The binder covered a surface of a putative transcriptional regulator from Methanoregula made up of helical residues, neighboring strands and loops, including the stretch near the N-terminus. The binder was a nanobody, numbered here sequentially along its chain, as is the target. All structures and binding effects are model predictions, and experiments might show otherwise.

Target sequence: MIEKTIHLFTDKEEEFINLLVRIGTKQTIAKTLVLFARLKTATSYDIEHGADLRQPEVSVAVKYLERKGWIENRESVTPNKGRPIKIWTLKVPFKNILDAISREKQGELKARIEMIGKVRNFA

Starting nanobody: QVQLQESGGGLVQPGGSLRLSCAASGFTEAIYTMGWFRQAPGKEREFVAASRRFDGSTNYADSVKGRFTISTDNAKNTVYLQMNSLNSGDTAVYYCAARVSLYHPVGRPEDYNYWGQGTQVTVSS

Predicted starting complex, target first:
Amino acid sequence: MIEKTIHLFTDKEEEFINLLVRIGTKQTIAKTLVLFARLKTATSYDIEHGADLRQPEVSVAVKYLERKGWIENRESVTPNKGRPIKIWTLKVPFKNILDAISREKQGELKARIEMIGKVRNFA
Amino acid sequence: QVQLQESGGGLVQPGGSLRLSCAASGFTEAIYTMGWFRQAPGKEREFVAASRRFDGSTNYADSVKGRFTISTDNAKNTVYLQMNSLNSGDTAVYYCAARVSLYHPVGRPEDYNYWGQGTQVTVSS
């Protein structure tokens, strides 16, 4: 009985996801990041359904984002059965994450330009 | 953690009205859905109503549609249940529940992460 309007990325969000992918961000990471821009907190179930990812993809994306220091486990909920459920939240403002991605991708581009130069000069 | 505190239960005559309140405290930023369940003696806990904070949408069990209204005061992290036209079938302990996941169906008690202690509503002639 999920209500009608909370389940899909908007056209603007899809455009942004596609832009992130085109500059070298993996699609699973891009979708998860954009979901956190819309939802301040999320469980793995929310990421699975909101970003349309399978749980193994969710696990990989969450570990990556946590390692980068961009999300954190703010609190865990222990159900009567099963493992504790982690509640993930942005650890830093979303704009800071975008700035970090920009710097990382610019650095990768510069390194590639330098390597292309070395190839050309190999004679 | 989230804590939920119900109030407003009591004894009422058939056809009467009651208003239940449930205040949430603690890590309330994570709550996407608040709702009400009820349990009559000898029966399983059943869904009554829920409100999603993300979009304000509401859902009701068929047995209470048109008689019960769920509403929220987000500034106070409080959900209300206005119960009108009460009958003996509404006699139960009413439980407030809160959920941190947005995408689960709203009517399944196993998807709710936090529960209040319950408040008794008794409808008797």

In the starting design, CDR3 residues S101 to H104 lay against target I6, L39, T43 and the helical residues Y45, D46, H49 and G50. In CDR2, F54 packed against target I6, R38 and L39, while Y32 of CDR1 met target T41. Binder F27, A30, V100, N113 and Y114 together covered the target's strand residues R74, E75, V77 and I87. Each mutant was built on the best design so far, the current lead, and compared with it. All swaps were in the binder.

The S101->K mutant was far less likely to bind, by the model. In the starting design, this CDR3 serine donated or accepted a hydrogen bond at target T43. With lysine, no reliable binding pose emerged, so new contacts could not be assigned. A long, charged side chain may not have fitted the space that serine occupied.

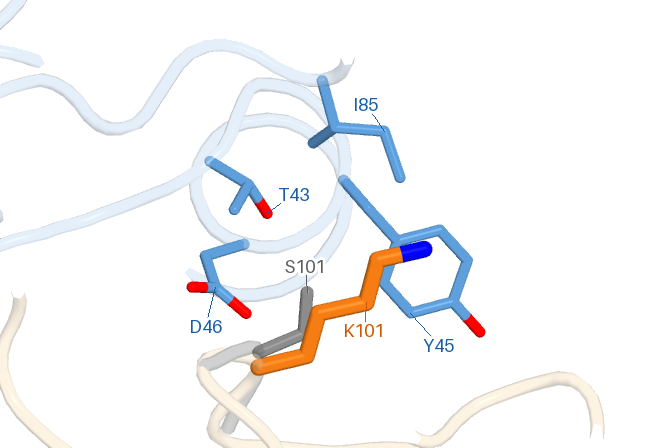
S101->K overlaid on the earlier design's pose near target T43, Y45 and D46, with the old side chain gray, the new one orange and target residues blue. These views use one predicted model apiece and draw its polar contacts as dashes; the text follows the consensus of the predictions, so the two can differ.

Combining R99->L and S101->G was expected to leave affinity about unchanged. CDR3 position 99 had no stable target contact with either residue. Glycine gave up the hydrogen bond to target T43 and only grazed D46. Binder Y32 lost its packing against target T41 but bonded to the L39 backbone, and binder Y103 bonded to target R38. The serine's bond thus appeared dispensable in this setting, and the starting design remained the current lead.

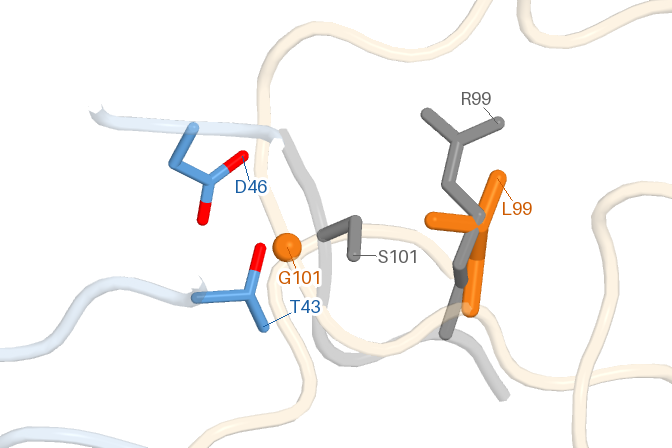
S101->G and R99->L, with target T43 and D46.

The Y32->K swap was expected to enhance affinity greatly. Tyrosine had packed against target T41 and hydrogen-bonded to both its side chain and backbone. Lysine kept both bonds without the packing, and binder Y103 gained a bond to target R38. A flexible, positively charged donor may suit these polar groups better than a rigid ring, although the contacts alone did not explain so large a gain. This mutant became the current lead.

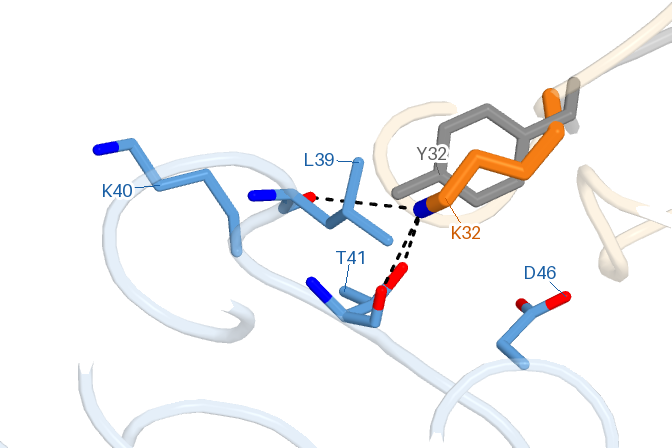
Y32->K, with target L39, K40, T41 and D46.

With Y103->F and H104->R, the nanobody was expected to be a weaker binder. Y103 had packed against target I6, H7, Y45, D46, H49 and G50, with hydrogen bonds to R38, the I6 backbone and, through its own backbone, D46. Phenylalanine, which lacks the hydroxyl, made none of these bonds and packed only against I6, D46, H49 and G50. R104 lay against target Y45, as histidine had. The reduced contact at 103 may have contributed, but the two swaps were not separated.

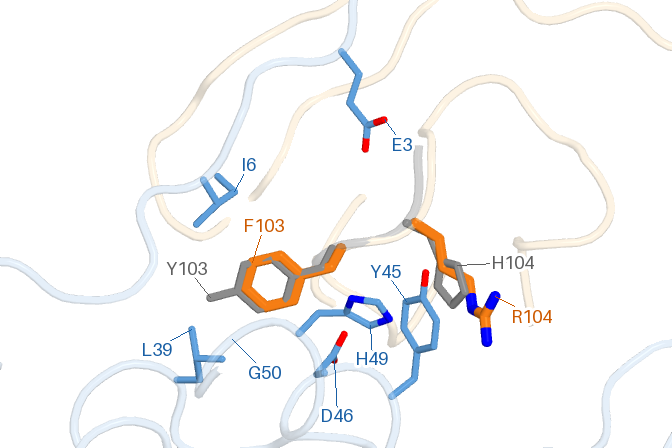
Y103->F and H104->R, with target I6, Y45, D46, H49 and G50.

F54->M together with Y103->K was expected to reduce affinity. Of the target residues that F54 had covered (I6, R38 and L39), methionine reached only L39, and K103 retained only packing against target Y45. The pose shifted, bringing binder E29 to target T41 and L102 against target D46, while binder R52 and H104 lost their packing. The flexible chains probably replaced the broad faces of the two rings poorly.

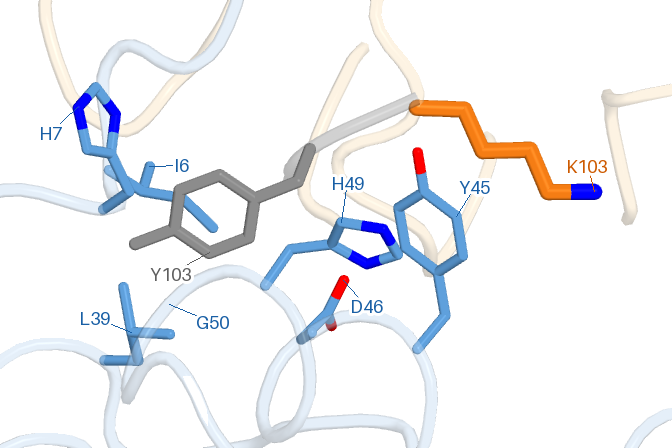
Y103->K in the double mutant, with target I6, Y45, D46 and H49.

A mutant carrying R99->L, H104->R and P109->K was expected to be a stronger binder. CDR3 positions 99 and 109 made no lasting target contact before or after, and arginine took over the packing of H104 against target Y45. The contacts therefore offered no explanation, and no single swap could be credited. All three were carried into the current lead.

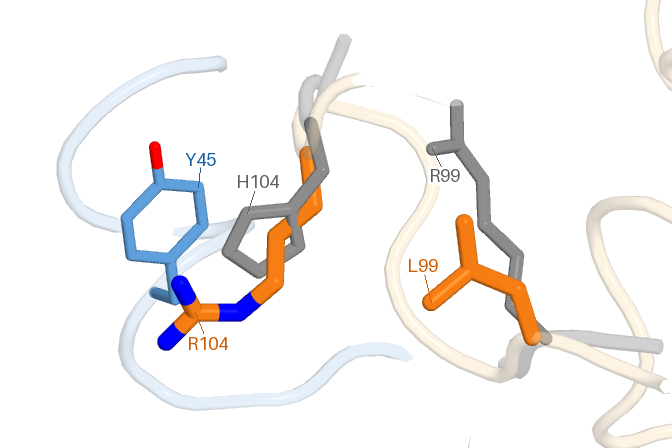
H104->R and R99->L, with target Y45.

The pair S101->R and L102->N made binding much less likely, by the model. R101 packed against target Y45 and I85 instead of bonding to T43. N102 kept the backbone bond to target D46 but lost the leucine's packing against I6 and L39, a hydrophobic patch poorly matched to a small amide. The backbone bond of binder Y103 moved from target D46 to Y45, and binder E29 gained one to target T41. Crowding at 101, lost packing at 102, or both could have been responsible.

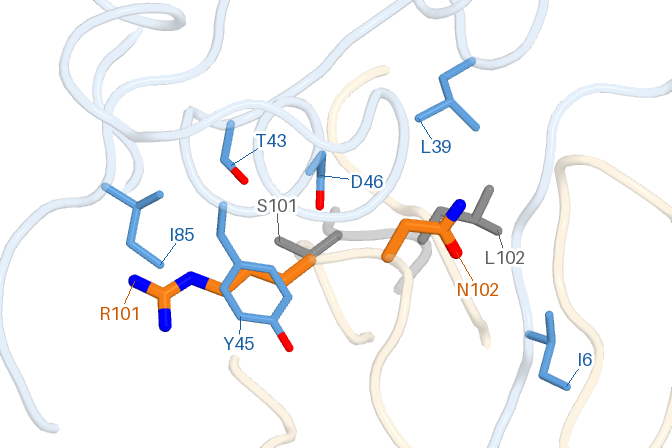
L102->N and S101->R, with target I6, L39, T43, Y45, D46 and I85.

A large drop in affinity was expected for S101->A with Y103->R. Alanine made only glancing contact with target T43, Y45 and D46, and arginine reduced the tyrosine's network to packing against Y45. Binder R104 lost its own contact with that residue. Binder K32 exchanged a bond to the target L39 backbone for packing there and a salt bridge to D46. Since glycine had been tolerated at 101, losing the ring at 103 seemed the likelier cause.

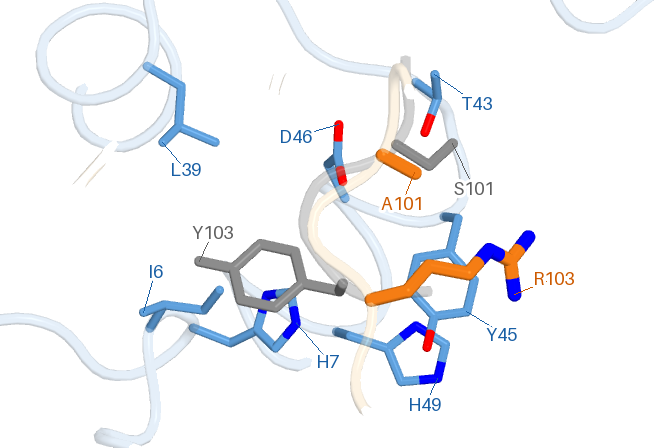
Y103->R and S101->A, with target I6, T43, Y45, D46 and H49.

V106->L left the likelihood of binding essentially the same, by the model. Neither residue held a persistent contact with the target from this CDR3 position, so the extra carbon apparently found nothing to pack against. The current lead kept valine.

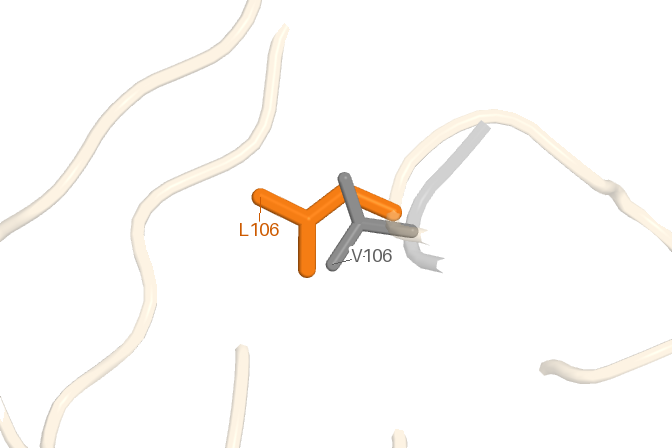
V106->L, with no target residue close enough to be drawn.

The swaps Y103->F and N113->A were together expected to enhance affinity. Phenylalanine lost the bonds to target R38 and the I6 backbone, as well as contact with H7. Unlike in the earlier F103 mutant, however, it kept the packing against target Y45 and the backbone bond to D46, and it still covered I6, D46, H49 and G50. A113 packed against target V77 as asparagine had, and binder F54 additionally reached target L8. Alanine may suit the nonpolar valine better, but its share of the gain was not isolated. Both swaps entered the current lead.

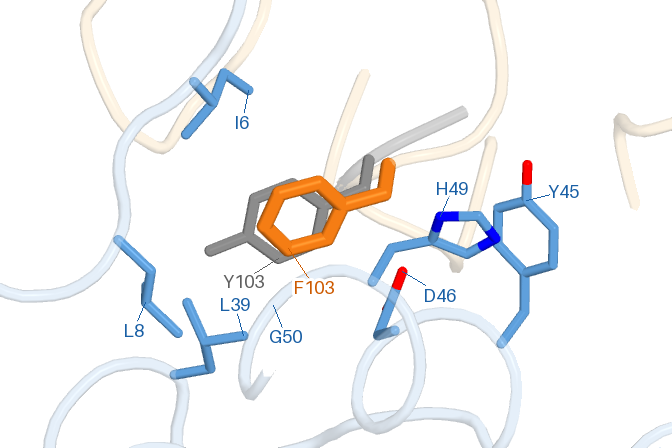
Y103->F in the double mutant, with target I6, L8, Y45, D46, H49 and G50.

The D111->I mutant was expected to be a much weaker binder. Both residues at this CDR3 position only brushed target P79, and the losses appeared elsewhere: binder R52 left target I6, F54 left target L8, and F103 lost its backbone bond to target D46. The aspartate may have helped hold CDR3 in shape, a role that a branched hydrophobic residue could not fill.

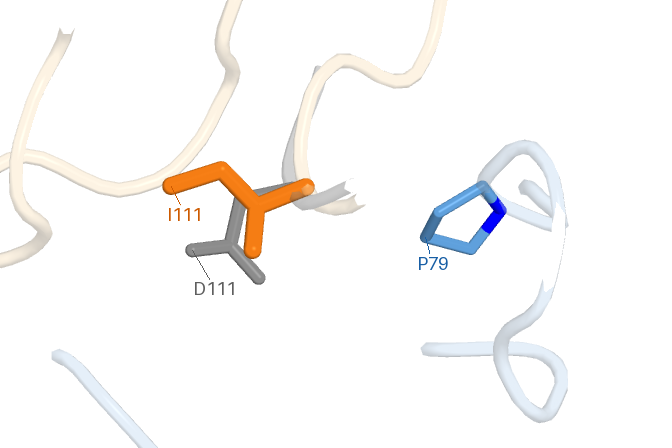
D111->I, with target P79.

F103->L was expected to reduce affinity sharply. Leucine still packed against target I6, Y45 and H49 and kept the backbone bond to D46, but no longer packed against D46 or G50. Binder R52 and F54 lost their contacts with target I6 and L8, respectively, and S101 lost its bond to target T43. This single swap suggested that hydrophobicity was not enough, and that a flat ring was needed to lie along the helix where glycine leaves room.

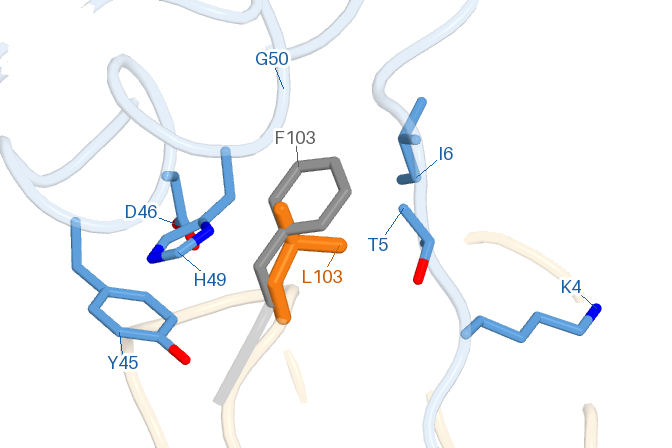
F103->L, with target I6, Y45, D46, H49 and G50.

No appreciable change in affinity was expected from F27->Y. Either ring at this CDR1 position packed against target R74, E75 and I87, and the added hydroxyl found no bonding partner. Binder S101 lost its bond to target T43, again at no evident cost. The current lead retained phenylalanine.

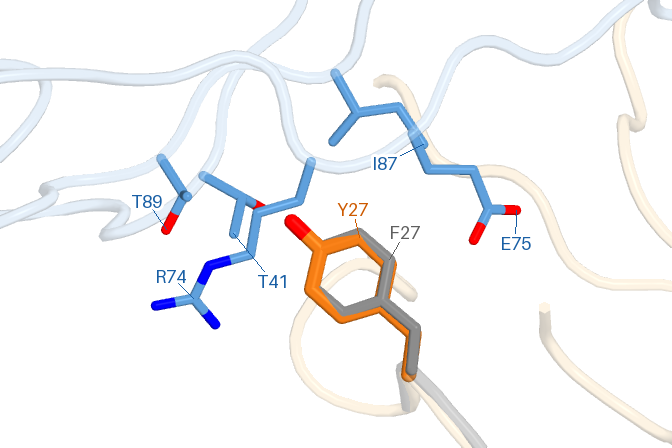
F27->Y, with target R74, E75 and I87.

With R52->K, F54->V and Y112->E, the design was far less likely to bind, by the model. R52 had formed a salt bridge with target E3 and packed against I6, while F54 had covered target I6, L8, R38 and L39. Neither replacement kept a stable contact. E112 packed against target I85, whereas tyrosine had only skimmed P79 and N80. Binder F27, S101 and L102 also lost contacts with target I87, T43 and L39, respectively. Valine was plausibly too short to span the hydrophobic patch, although the three effects could not be separated.

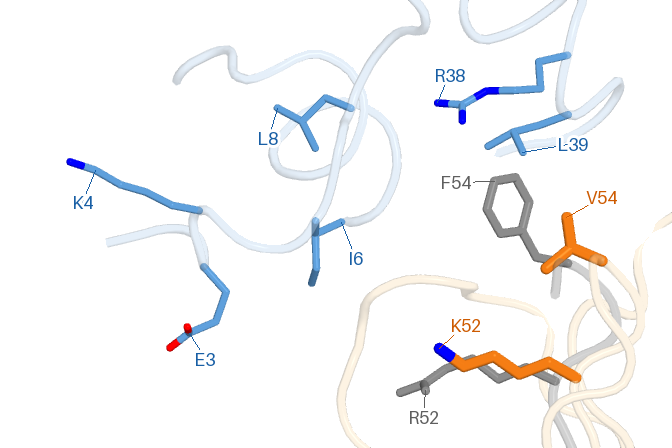
F54->V and R52->K, with target E3, I6, L8, R38 and L39.

Y114->D was expected to give a weaker binder. This CDR3 tyrosine had hydrogen-bonded to target E75 and packed against V77, whereas aspartate hardly reached V77. Bonds from binder S101 to target T43 and from the V106 backbone to target E3 also disappeared. A short acidic side chain probably covered the valine poorly and may have been repelled by the glutamate.

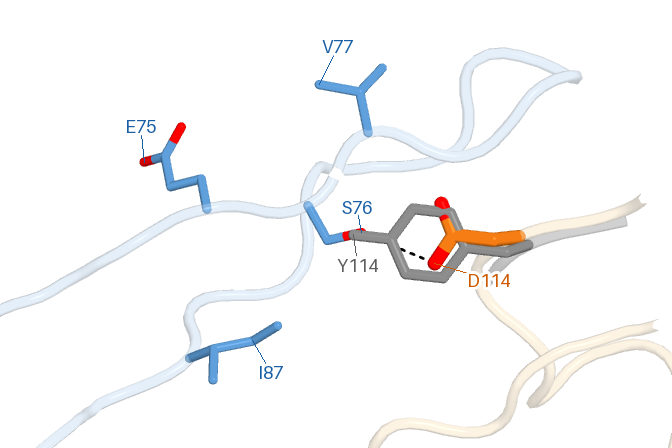
Y114->D, with target E75, V77 and I87.

The R52->T mutant was expected to bind about as well as the current lead. Threonine gave up the salt bridge to target E3 and the packing against I6, but hydrogen-bonded to and packed against target K4. The backbone bond from binder V106 to target E3 was also lost. The new contacts may have offset the old ones, and the swap was not carried forward.

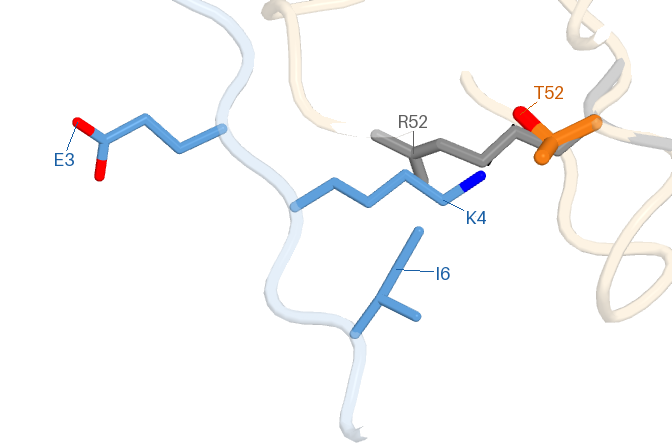
R52->T, with target E3, K4 and I6.

The best design overall carried Y32->K, R99->L, Y103->F, H104->R, P109->K and N113->A. It had a confidently modelled interface and was expected to be a far stronger binder than the starting nanobody.

Final nanobody: QVQLQESGGGLVQPGGSLRLSCAASGFTEAIKTMGWFRQAPGKEREFVAASRRFDGSTNYADSVKGRFTISTDNAKNTVYLQMNSLNSGDTAVYYCAALVSLFRPVGRKEDYAYWGQGTQVTVSS

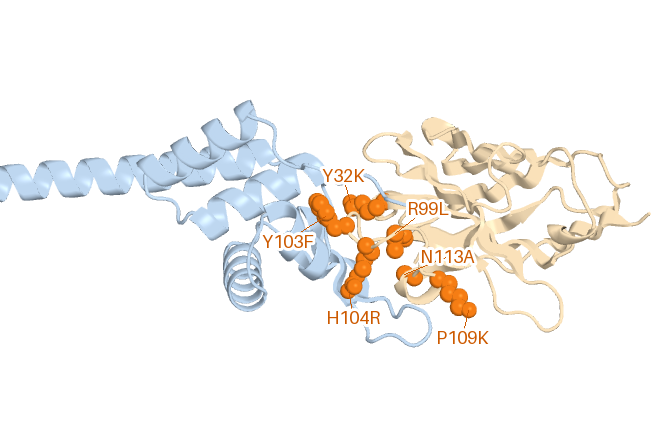
The final complex, with the target pale blue, the binder pale orange and the side chains that differ from the start as orange spheres.

For this target, the predictions favored an aromatic ring at binder position 103, lying across target I6, Y45, D46, H49 and G50. Leucine there fared poorly, as did mutants carrying lysine or arginine. Beside it, the best design covered the hydrophobic patch around target I6 and L39 with F54 and L102, although these two were changed only alongside other swaps. Lysine at binder position 32, bonding to target T41 and the L39 backbone, was the only swap that gave a large predicted gain on its own.

On the target's strands, the predictions favored tyrosine over aspartate at binder position 114, facing E75 and V77, and accepted phenylalanine or tyrosine at 27. Binder position 101 was best kept small, with size seeming to matter more than its hydrogen bond, and 52 accepted arginine or threonine. The changes to avoid were long basic side chains at 101, loss of the rings at 54, 103 and 114, and isoleucine in place of D111, which mattered to predicted binding despite making almost no contact with the target.